# Nanobody substitutions against a copper-binding protein

The target is a copper-binding protein from Pelistega europaea, possibly a single domain of it: MKTALLVATASLSAVVYAQQQTTIKGEVRRIDLDKGKIAIKQDAVSDFKLPAMTLMYEVNKGLLNGVKAGDKVKFTATQQNNRYIINEIKVDN

The starting nanobody, numbered sequentially rather than by an antibody scheme, is: DVQLQESGGGLVQAGGSLRLSCAASGSTSEIQIMGWWRQAPGKEREFVARIVNGKYTYLADSVKGRFTISIDSAENTLALQMNRLKPEDTAVYYCFAYGDDSYWGQGTQVTVSS

Backbone model:
């Protein structure tokens, strides 16, 4: 008599709402490659309810090839709670 | 590092007022955003209010007109004045700071009885 071990994996797939992204222009002030962070001087971002400021963003360091301090950039970012996360970034010539 | 210590929580009747304080200490010169979040039992932490560069304030719709956020830069003290409190405001209130990194306090309980 074989006892079948039924492993019921209850996959409760929560539908994750897409986070709103916004497109921002700015100037790179500082890069912390070890921590995956980049400080960008930007105009006011109404979607984030932020005034003009230099804001530290989290960023995957693979996105930072060819990006350096002083560059003018165009990027998309998400605000999630108190985290500001870059999704795409490119130098804006 | 930055240390955040909340105070001023407690029990208050509906319609009453409380003033929360958050003292920031340590390497505070890089902090640009300070604010408050809250978490009611069984709910996700939600935004309440923040102040950017000691000047620009933003409040959640659920607290606009009742709560005021301010900062005393001389004392590195963030305040949340909470007026016309409702039972729905019952939560743990967390101080938050953001700059070169993000920092959270341990929270202070606010309980609003009907």
């Amino acid at each position: 008599m074989k006892t079948a071990l039924l492993v019921a994996t209850a996959s409760l797939s929560a539908v994750v709402y897409a986070q709103q992204q916004t497109t921002i222009k700015g100037e790179v002030r500082r890069i912390d490659l070890d921590k995956g962070k980049i400080a960008i001087k930007q105009d006011a971002v109404s979607d984030f309810k932020l005034p003009a400021m230099t804001l530290m963003y989290e960023v995957n360091k693979g996105l930072l090839n060819g990006v350096k301090a002083g560059d003018k950039v165009k990027f998309t970012a998400t605000q999630q709670n108190n985290r500001y996360i870059i999704n795409e970034i490119k130098v804006d010539n | 590092d930055v240390q955040l210590q909340e105070s001023g929580g407690g029990l208050v009747q509906a319609g009453g007022s409380l003033r929360l304080s958050c003292a920031a200490s340590g390497s505070t010169s890089e902090i640009q955003i300070m604010g408050w979040w809250r978490q009611a039992p069984g709910k996700e932490r939600e935004f309440v209010a923040r102040i950017v560069n000691g000047k620009y304030t933003y409040l959640a719709d659920s607290v606009k007109g009742r709560f005021t956020i301010s900062i005393d830069s001389a004392e590195n003290t963030l305040a949340l004045q909470m007026n016309r409190l409702k039972p729905e405001d019952t939560a743990v209130y967390y101080c938050f700071a953001y700059g070169d990194d993000s920092y959270w306090g341990q929270g202070t309980q606010v309980t609003v009885s009907s």

All structures here, and all verdicts on whether binding rises, falls or holds, come from computation rather than measurement.

## Y58D/Y98V

The Y58D/Y98V candidate scores about level with the starting sequence, which remains the parent. In CDR2, Tyr58 rests against the target's Lys49 and hydrogen-bonds to its backbone, whereas aspartate hardly reaches it. In CDR3, Tyr98 lies against the target's Leu55 and Tyr84 and bonds to the Met56 backbone, while valine meets Asn82 instead. New hydrogen bonds, from the binder's Arg50 to Tyr84 and Ser102 to the Asn82 backbone, may offset the losses.

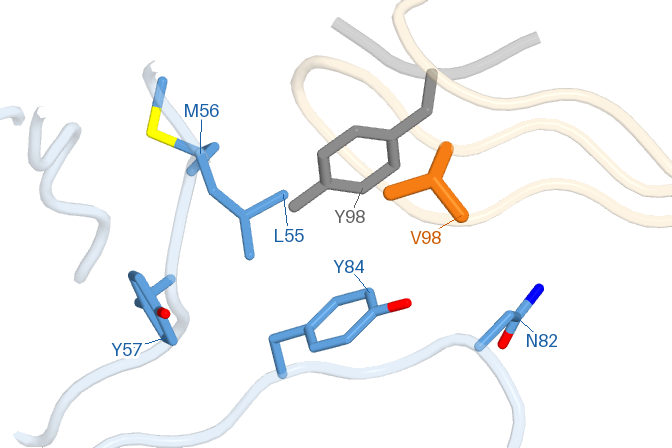
Y98V among the target's Leu55, Met56, Asn82 and Tyr84, with the old side chain in gray, the new one in orange and target residues in blue. Dashes in these pictures mark polar contacts in a single prediction; a bond that most other predictions lack is treated as absent in the text.

## Y98F/G99F

With Y98F/G99F in CDR3, predicted affinity is lower. Phenylalanine at 98 keeps the contacts with the target's Leu55 and Tyr84, but has no hydroxyl, and the bond to the Met56 backbone disappears. Phe99, like the glycine it replaces, only grazes Met56. The binder's Glu30 also loses its salt bridge to the target's Arg30. Either substitution could be responsible, and neither is kept.

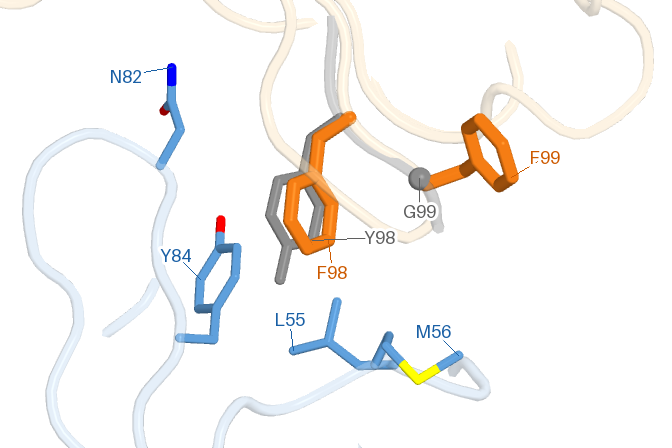
Y98F/G99F near the target's Leu55, Met56 and Tyr84, with the old binder laid onto the new pose.

## Y58W/F96L

Y58W/F96L leaves predicted binding essentially unchanged, so the parent stands. Trp58 still leans on the target's Lys49, though without tyrosine's backbone hydrogen bond. In CDR3, Leu96 sits against the target's Asn82 just as phenylalanine does, which suggests that this contact does not need an aromatic ring.

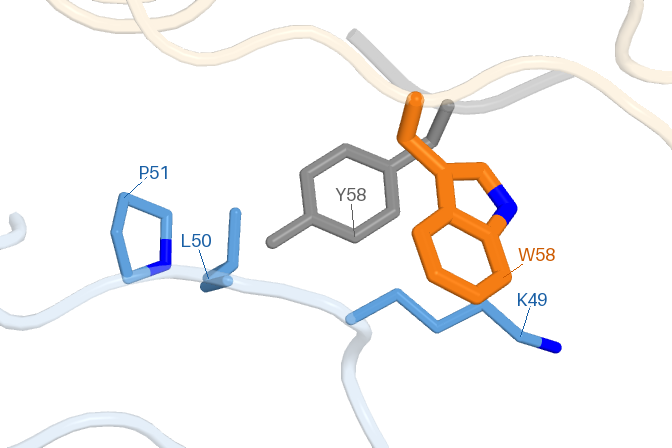
Y58W beside the target's Lys49, Leu50 and Pro51.

## D101S/S102G

The CDR3 pair D101S/S102G scores above the parent sequence and takes its place. Asp101's salt bridge to the target's Lys37 becomes a hydrogen bond from serine. Ser102 has no steady target contact, and glycine only brushes Asn82.

Elsewhere, Glu30 loses its salt bridge to the target's Arg30, and Arg50 and Tyr58 lose their bonds to the backbone of the target's Phe48 and Lys49, respectively. These contacts do not explain the gain. Smaller residues may let the loop settle more comfortably.

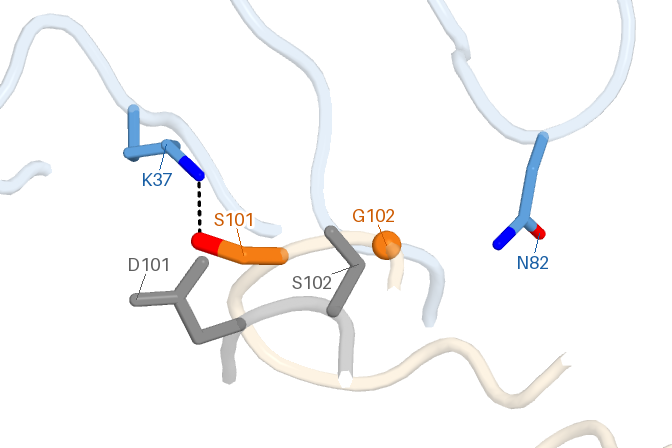
D101S/S102G with the target's Lys37 and Asn82.

## Y98M/D100N

Y98M/D100N is predicted to bind far worse and is dropped. In the new parent, Tyr98 touches the target's Leu55, Asn82 and Tyr84 and bonds to the Met56 backbone. Its CDR3 neighbor Asp100 forms a salt bridge with the target's Arg30 and bonds to Lys37 through its own backbone. The candidate cannot be placed reliably on the target, so losing the ring, the charge or both is only a plausible cause.

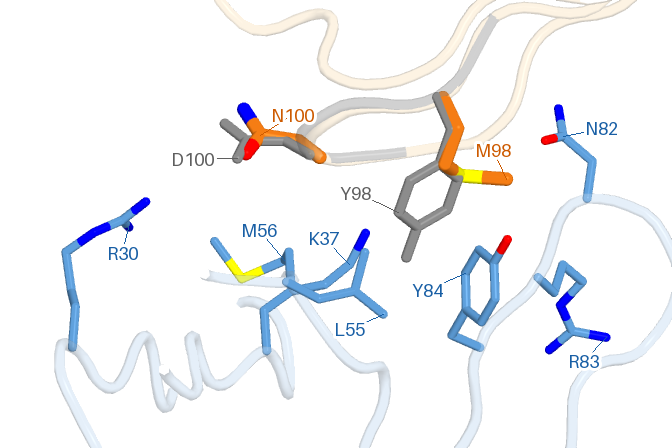
Y98M/D100N laid onto the earlier design's pose, near the target's Arg30, Lys37, Leu55 and Tyr84.

## V52S/Y103V

Predicted affinity is much lower for V52S/Y103V, which is also set aside. Val52 in CDR2 normally nestles against the target's Pro51 and Met53, a nonpolar surface that serine is poorly suited to cover. Tyr103 in CDR3 bonds to the target's Asn82 through its backbone, which valine could in principle also do. No trustworthy pose emerges to show what actually changes.

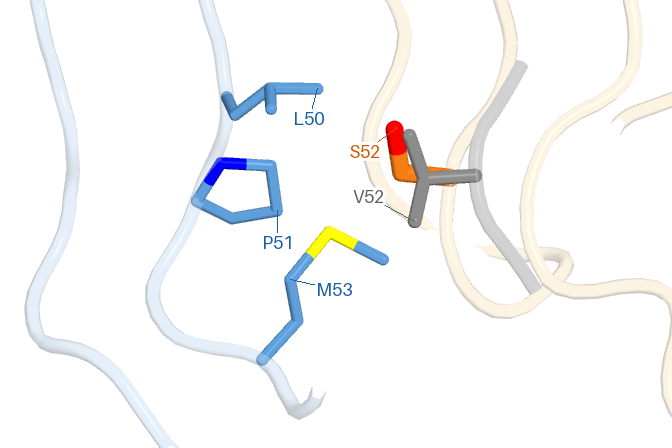
V52S next to the target's Leu50, Pro51 and Met53.

## Q32Y

On its own, Q32Y in CDR1 scores below the parent sequence and is not adopted. Gln32 lies against the target's Met53 and hydrogen-bonds to the Thr54 backbone. Tyrosine keeps Met53, adds Leu55 and bonds to the Met56 backbone instead. The binder's Arg50 regains its bond to the target's Phe48, and Tyr58 picks up Pro51. The interface looks richer, so the contacts leave this decline unexplained.

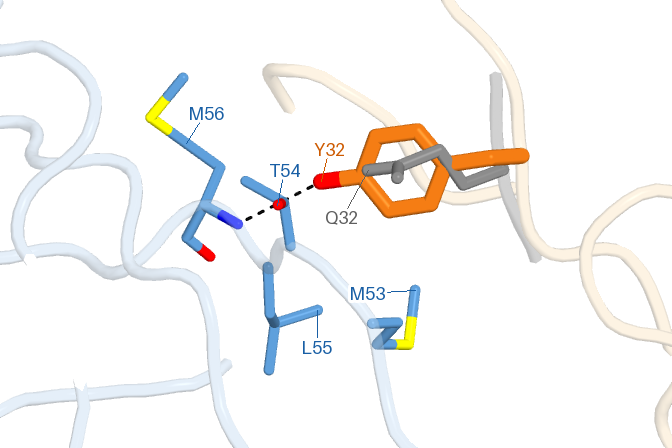
Q32Y along the target's Met53, Thr54, Leu55 and Met56.

## V52S

V52S alone scores far below the parent, so valine stays. Serine still touches the target's Pro51 but loses Met53, which the binder's Asn53 now meets instead. Arg50 gains a bond to the target's Phe48 backbone, while Asp100 loses its salt bridge to Arg30. This substitution could account for the earlier V52S/Y103V result by itself, probably because a small polar side chain leaves the proline and methionine poorly covered.

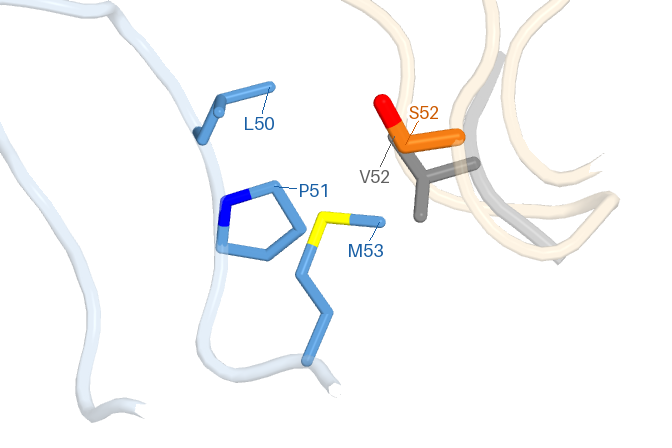
V52S facing the target's Leu50, Pro51 and Met53.

## Y98V/G99Y

The Y98V/G99Y candidate is predicted to bind much worse, and its position on the target is uncertain. It gives up the Tyr98 ring that spans the target's Leu55, Asn82 and Tyr84, and adds bulk where Gly99 just skims Met56. Val98 is tolerated in the first candidate, which casts suspicion on Tyr99, although the parent and partner substitution differ there. Neither change carries forward.

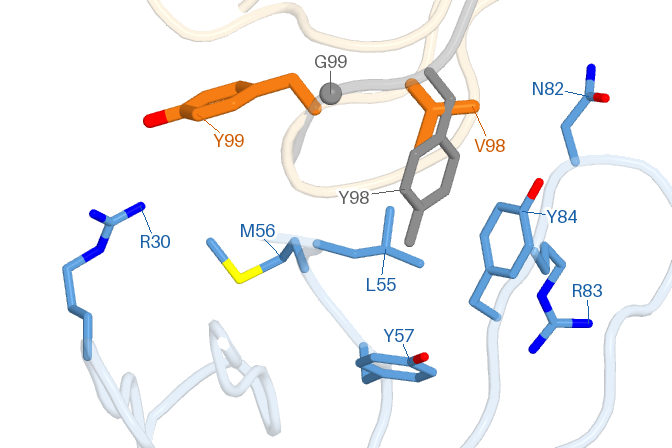
Y98V/G99Y with the target's Arg30, Leu55, Met56, Asn82 and Tyr84.

## I33A

I33A in CDR1 brings a large drop in predicted affinity and is discarded. Ile33 presses against the target's Met53, and alanine offers much less hydrophobic surface. The isoleucine may also support the nanobody's own loops, but with no dependable model of the complex, the two roles cannot be separated.

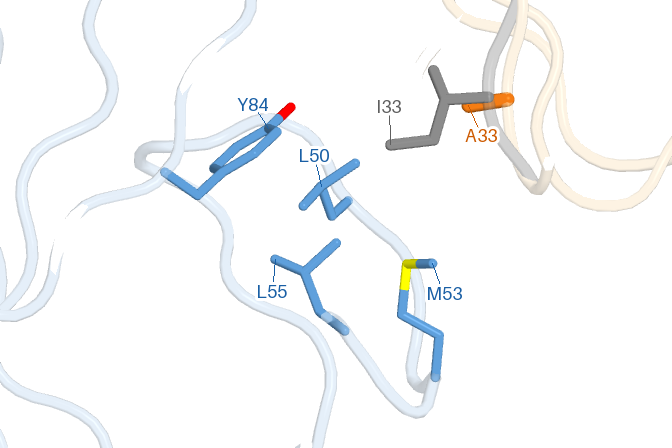
I33A laid onto the earlier design's pose, near the target's Leu50, Met53, Leu55 and Tyr84.

## R50K

R50K in CDR2 is predicted to bind better and becomes the parent sequence. Arg50 hydrogen-bonds to the backbone of the target's Lys49. Lysine keeps that bond, adds one to the Phe48 backbone and lies against Lys49. The binder's framework residue Phe47 now touches Lys49 too, and Tyr58 reaches Leu50 and Pro51, although Ile33 leaves Met53. The compact amine may fit the backbone carbonyls better than arginine's broad tip, letting this target loop draw closer.

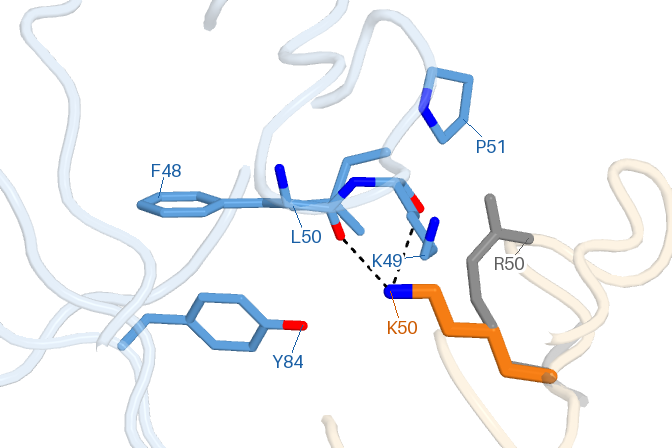
R50K with the target's Phe48, Lys49, Leu50 and Pro51.

## G99R

G99R scores well below the new parent, a large loss, and is rejected. Like glycine, arginine makes only glancing contact with the target's Met56. The changes lie elsewhere: the binder's Ala97 loses a backbone bond to the target's Asn82, Tyr98 loses touch with that residue, and framework Trp37 shifts from Asn81 to Asn82. Glycine may allow a CDR3 shape that larger residues disfavor, which would also fit the phenylalanine and tyrosine candidates.

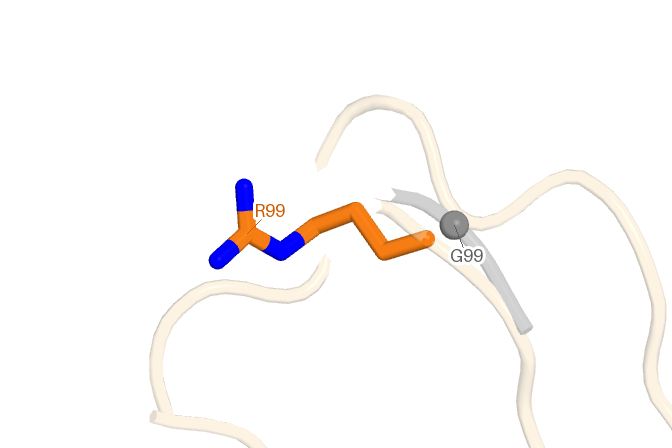
G99R, with no target residue close enough to be drawn.

## Y58D/Y98Q

For Y58D/Y98Q, predicted affinity is far lower, and the parent is retained. Tyr58 now covers the target's Lys49, Leu50 and Pro51, while Tyr98 covers Leu55, Asn82 and Tyr84. Smaller polar side chains would be expected to replace little of that surface. The modelled arrangement is too doubtful to show which loss matters more.

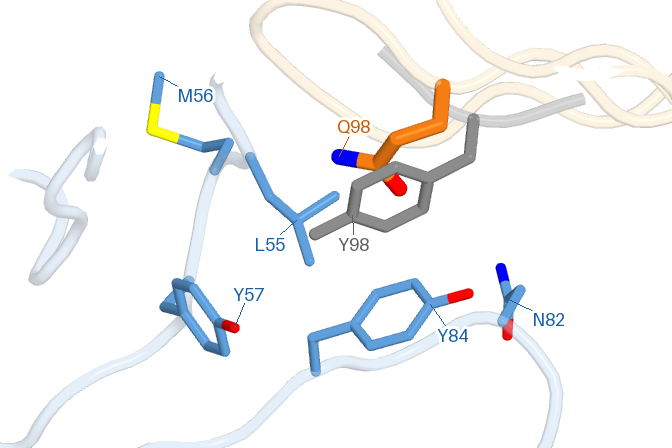
Y98Q among the target's Leu55, Met56, Asn82 and Tyr84.

## F96P

F96P is predicted to bind worse and goes no further. Proline preserves phenylalanine's contact with the target's Asn82, but farther along CDR3, Ser101 loses its hydrogen bond to the target's Lys37. Since leucine is tolerated here in an earlier pair, the likelier problem is proline's rigid backbone and missing amide hydrogen at the base of the loop.

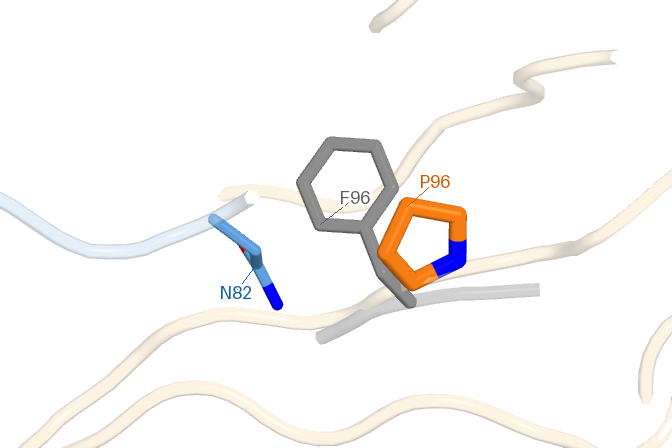
F96P beside the target's Asn82.

## V52R/Y103P

V52R/Y103P scores far below the parent sequence and is not kept. Arginine puts a long, charged chain where Val52 fits against the target's Pro51 and Met53. Proline constrains the backbone through which Tyr103 bonds to the target's Asn82. Either could be disruptive, and the prediction does not settle on a credible complex.

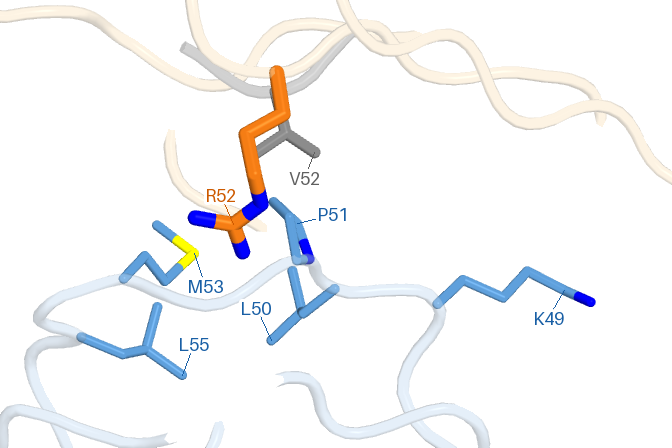
V52R laid onto the earlier design's pose, near the target's Lys49, Pro51 and Met53.

## Y98R/Y103L

With Y98R/Y103L, the nanobody is predicted to bind worse, so both tyrosines remain. Arg98 preserves the bond to the target's Met56 backbone and the contact with Tyr84, and adds a bond to the Asn82 backbone, but loses Leu55. Leu103 only grazes Asn82, without Tyr103's backbone bond. The binder's Asp100 gains contact with Met56, while Ala97 and Ser101 lose their bonds to Asn82 and Lys37. Arginine seems to mimic tyrosine only partly, though either substitution could unsettle the loop.

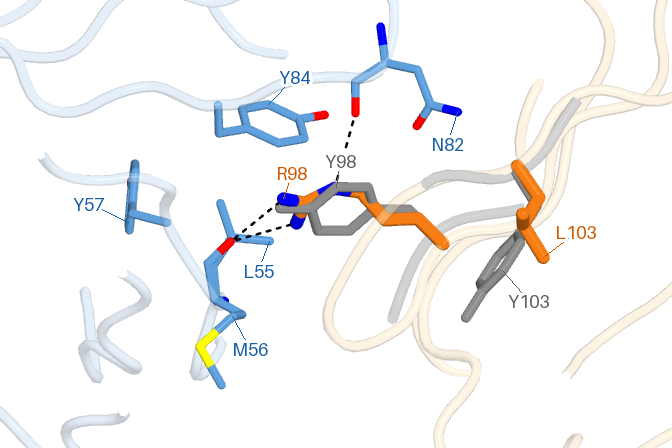
Y98R/Y103L with the target's Leu55, Met56, Asn82 and Tyr84.

## Q32Y/F96M

Q32Y/F96M scores above the parent sequence, and both substitutions are kept. Tyr32 holds glutamine's contact with the target's Met53 and moves the backbone hydrogen bond from Thr54 to Met56. Met96 meets the target's Asn82, as phenylalanine does. The binder's Trp37 gains a hydrogen bond to Asn81, while Ala97 loses its bond to Asn82.

Q32Y alone scores lower in a parent that still has Arg50. The difference could come from flexible Met96, from Lys50 or from their combination, so neither new substitution can take sole credit.

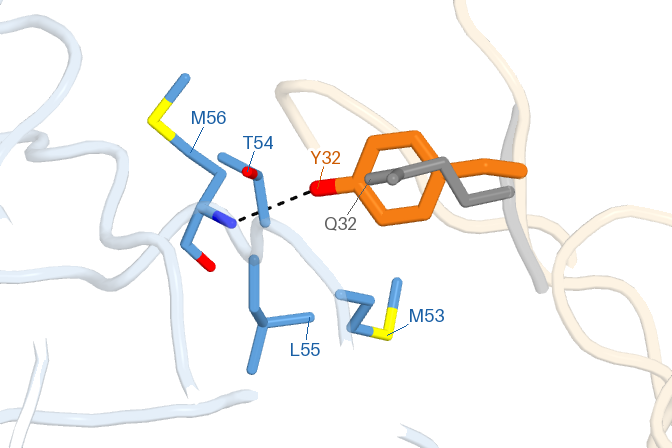
Q32Y beside the target's Met53, Thr54, Leu55 and Met56.

## The final design

The best design carries Q32Y/R50K/F96M/D101S/S102G. It has a confidently modelled interface and is predicted to bind far better than the starting nanobody.

Its sequence is: DVQLQESGGGLVQAGGSLRLSCAASGSTSEIYIMGWWRQAPGKEREFVAKIVNGKYTYLADSVKGRFTISIDSAENTLALQMNRLKPEDTAVYYCMAYGDSGYWGQGTQVTVSS

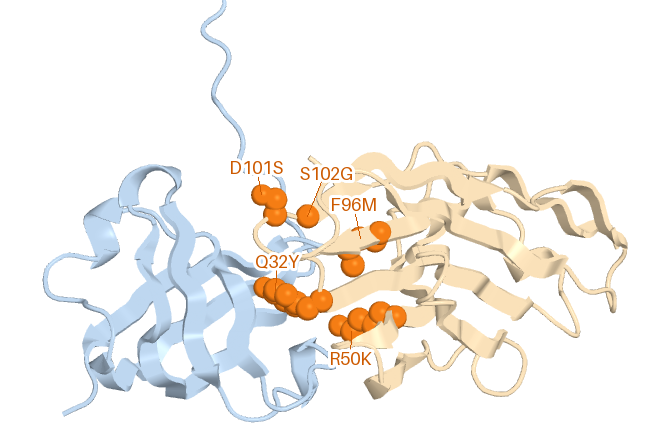
The whole final complex, with the target in pale blue, the binder in pale orange and the side chains that differ from the start as orange spheres.

## What this target wants from a binder

Along the target's loop around Lys49, the predictions favor lysine at binder position 50 to bond with the backbone, with aromatic Phe47, Tyr56 and Tyr58 covering Lys49 through Pro51. The target's Pro51 and Met53 suit a compact hydrophobic residue such as Val52. Ile33 is worth keeping even though its direct contact fades.

At the target's Leu55, Met56 and Tyr84, Tyr98 supplies both a ring and a hydrogen bond. Only valine, in one early pair, replaces it without a predicted loss. Tyr32 also bonds to Met56, but is favored only alongside Lys50 and Met96. The target's Asn81 and Asn82 are met by framework Trp37 and Trp104 and by a nonpolar residue at 96. Near its Arg30 and Lys37, the favored arrangement is acidic Asp100 followed by small Ser101 and Gly102.

The predictions argue against serine at 52, alanine at 33, proline at 96 and bulky replacements for Gly99. They also caution against choosing substitutions for extra contacts alone, since a candidate can gain contacts and still score lower.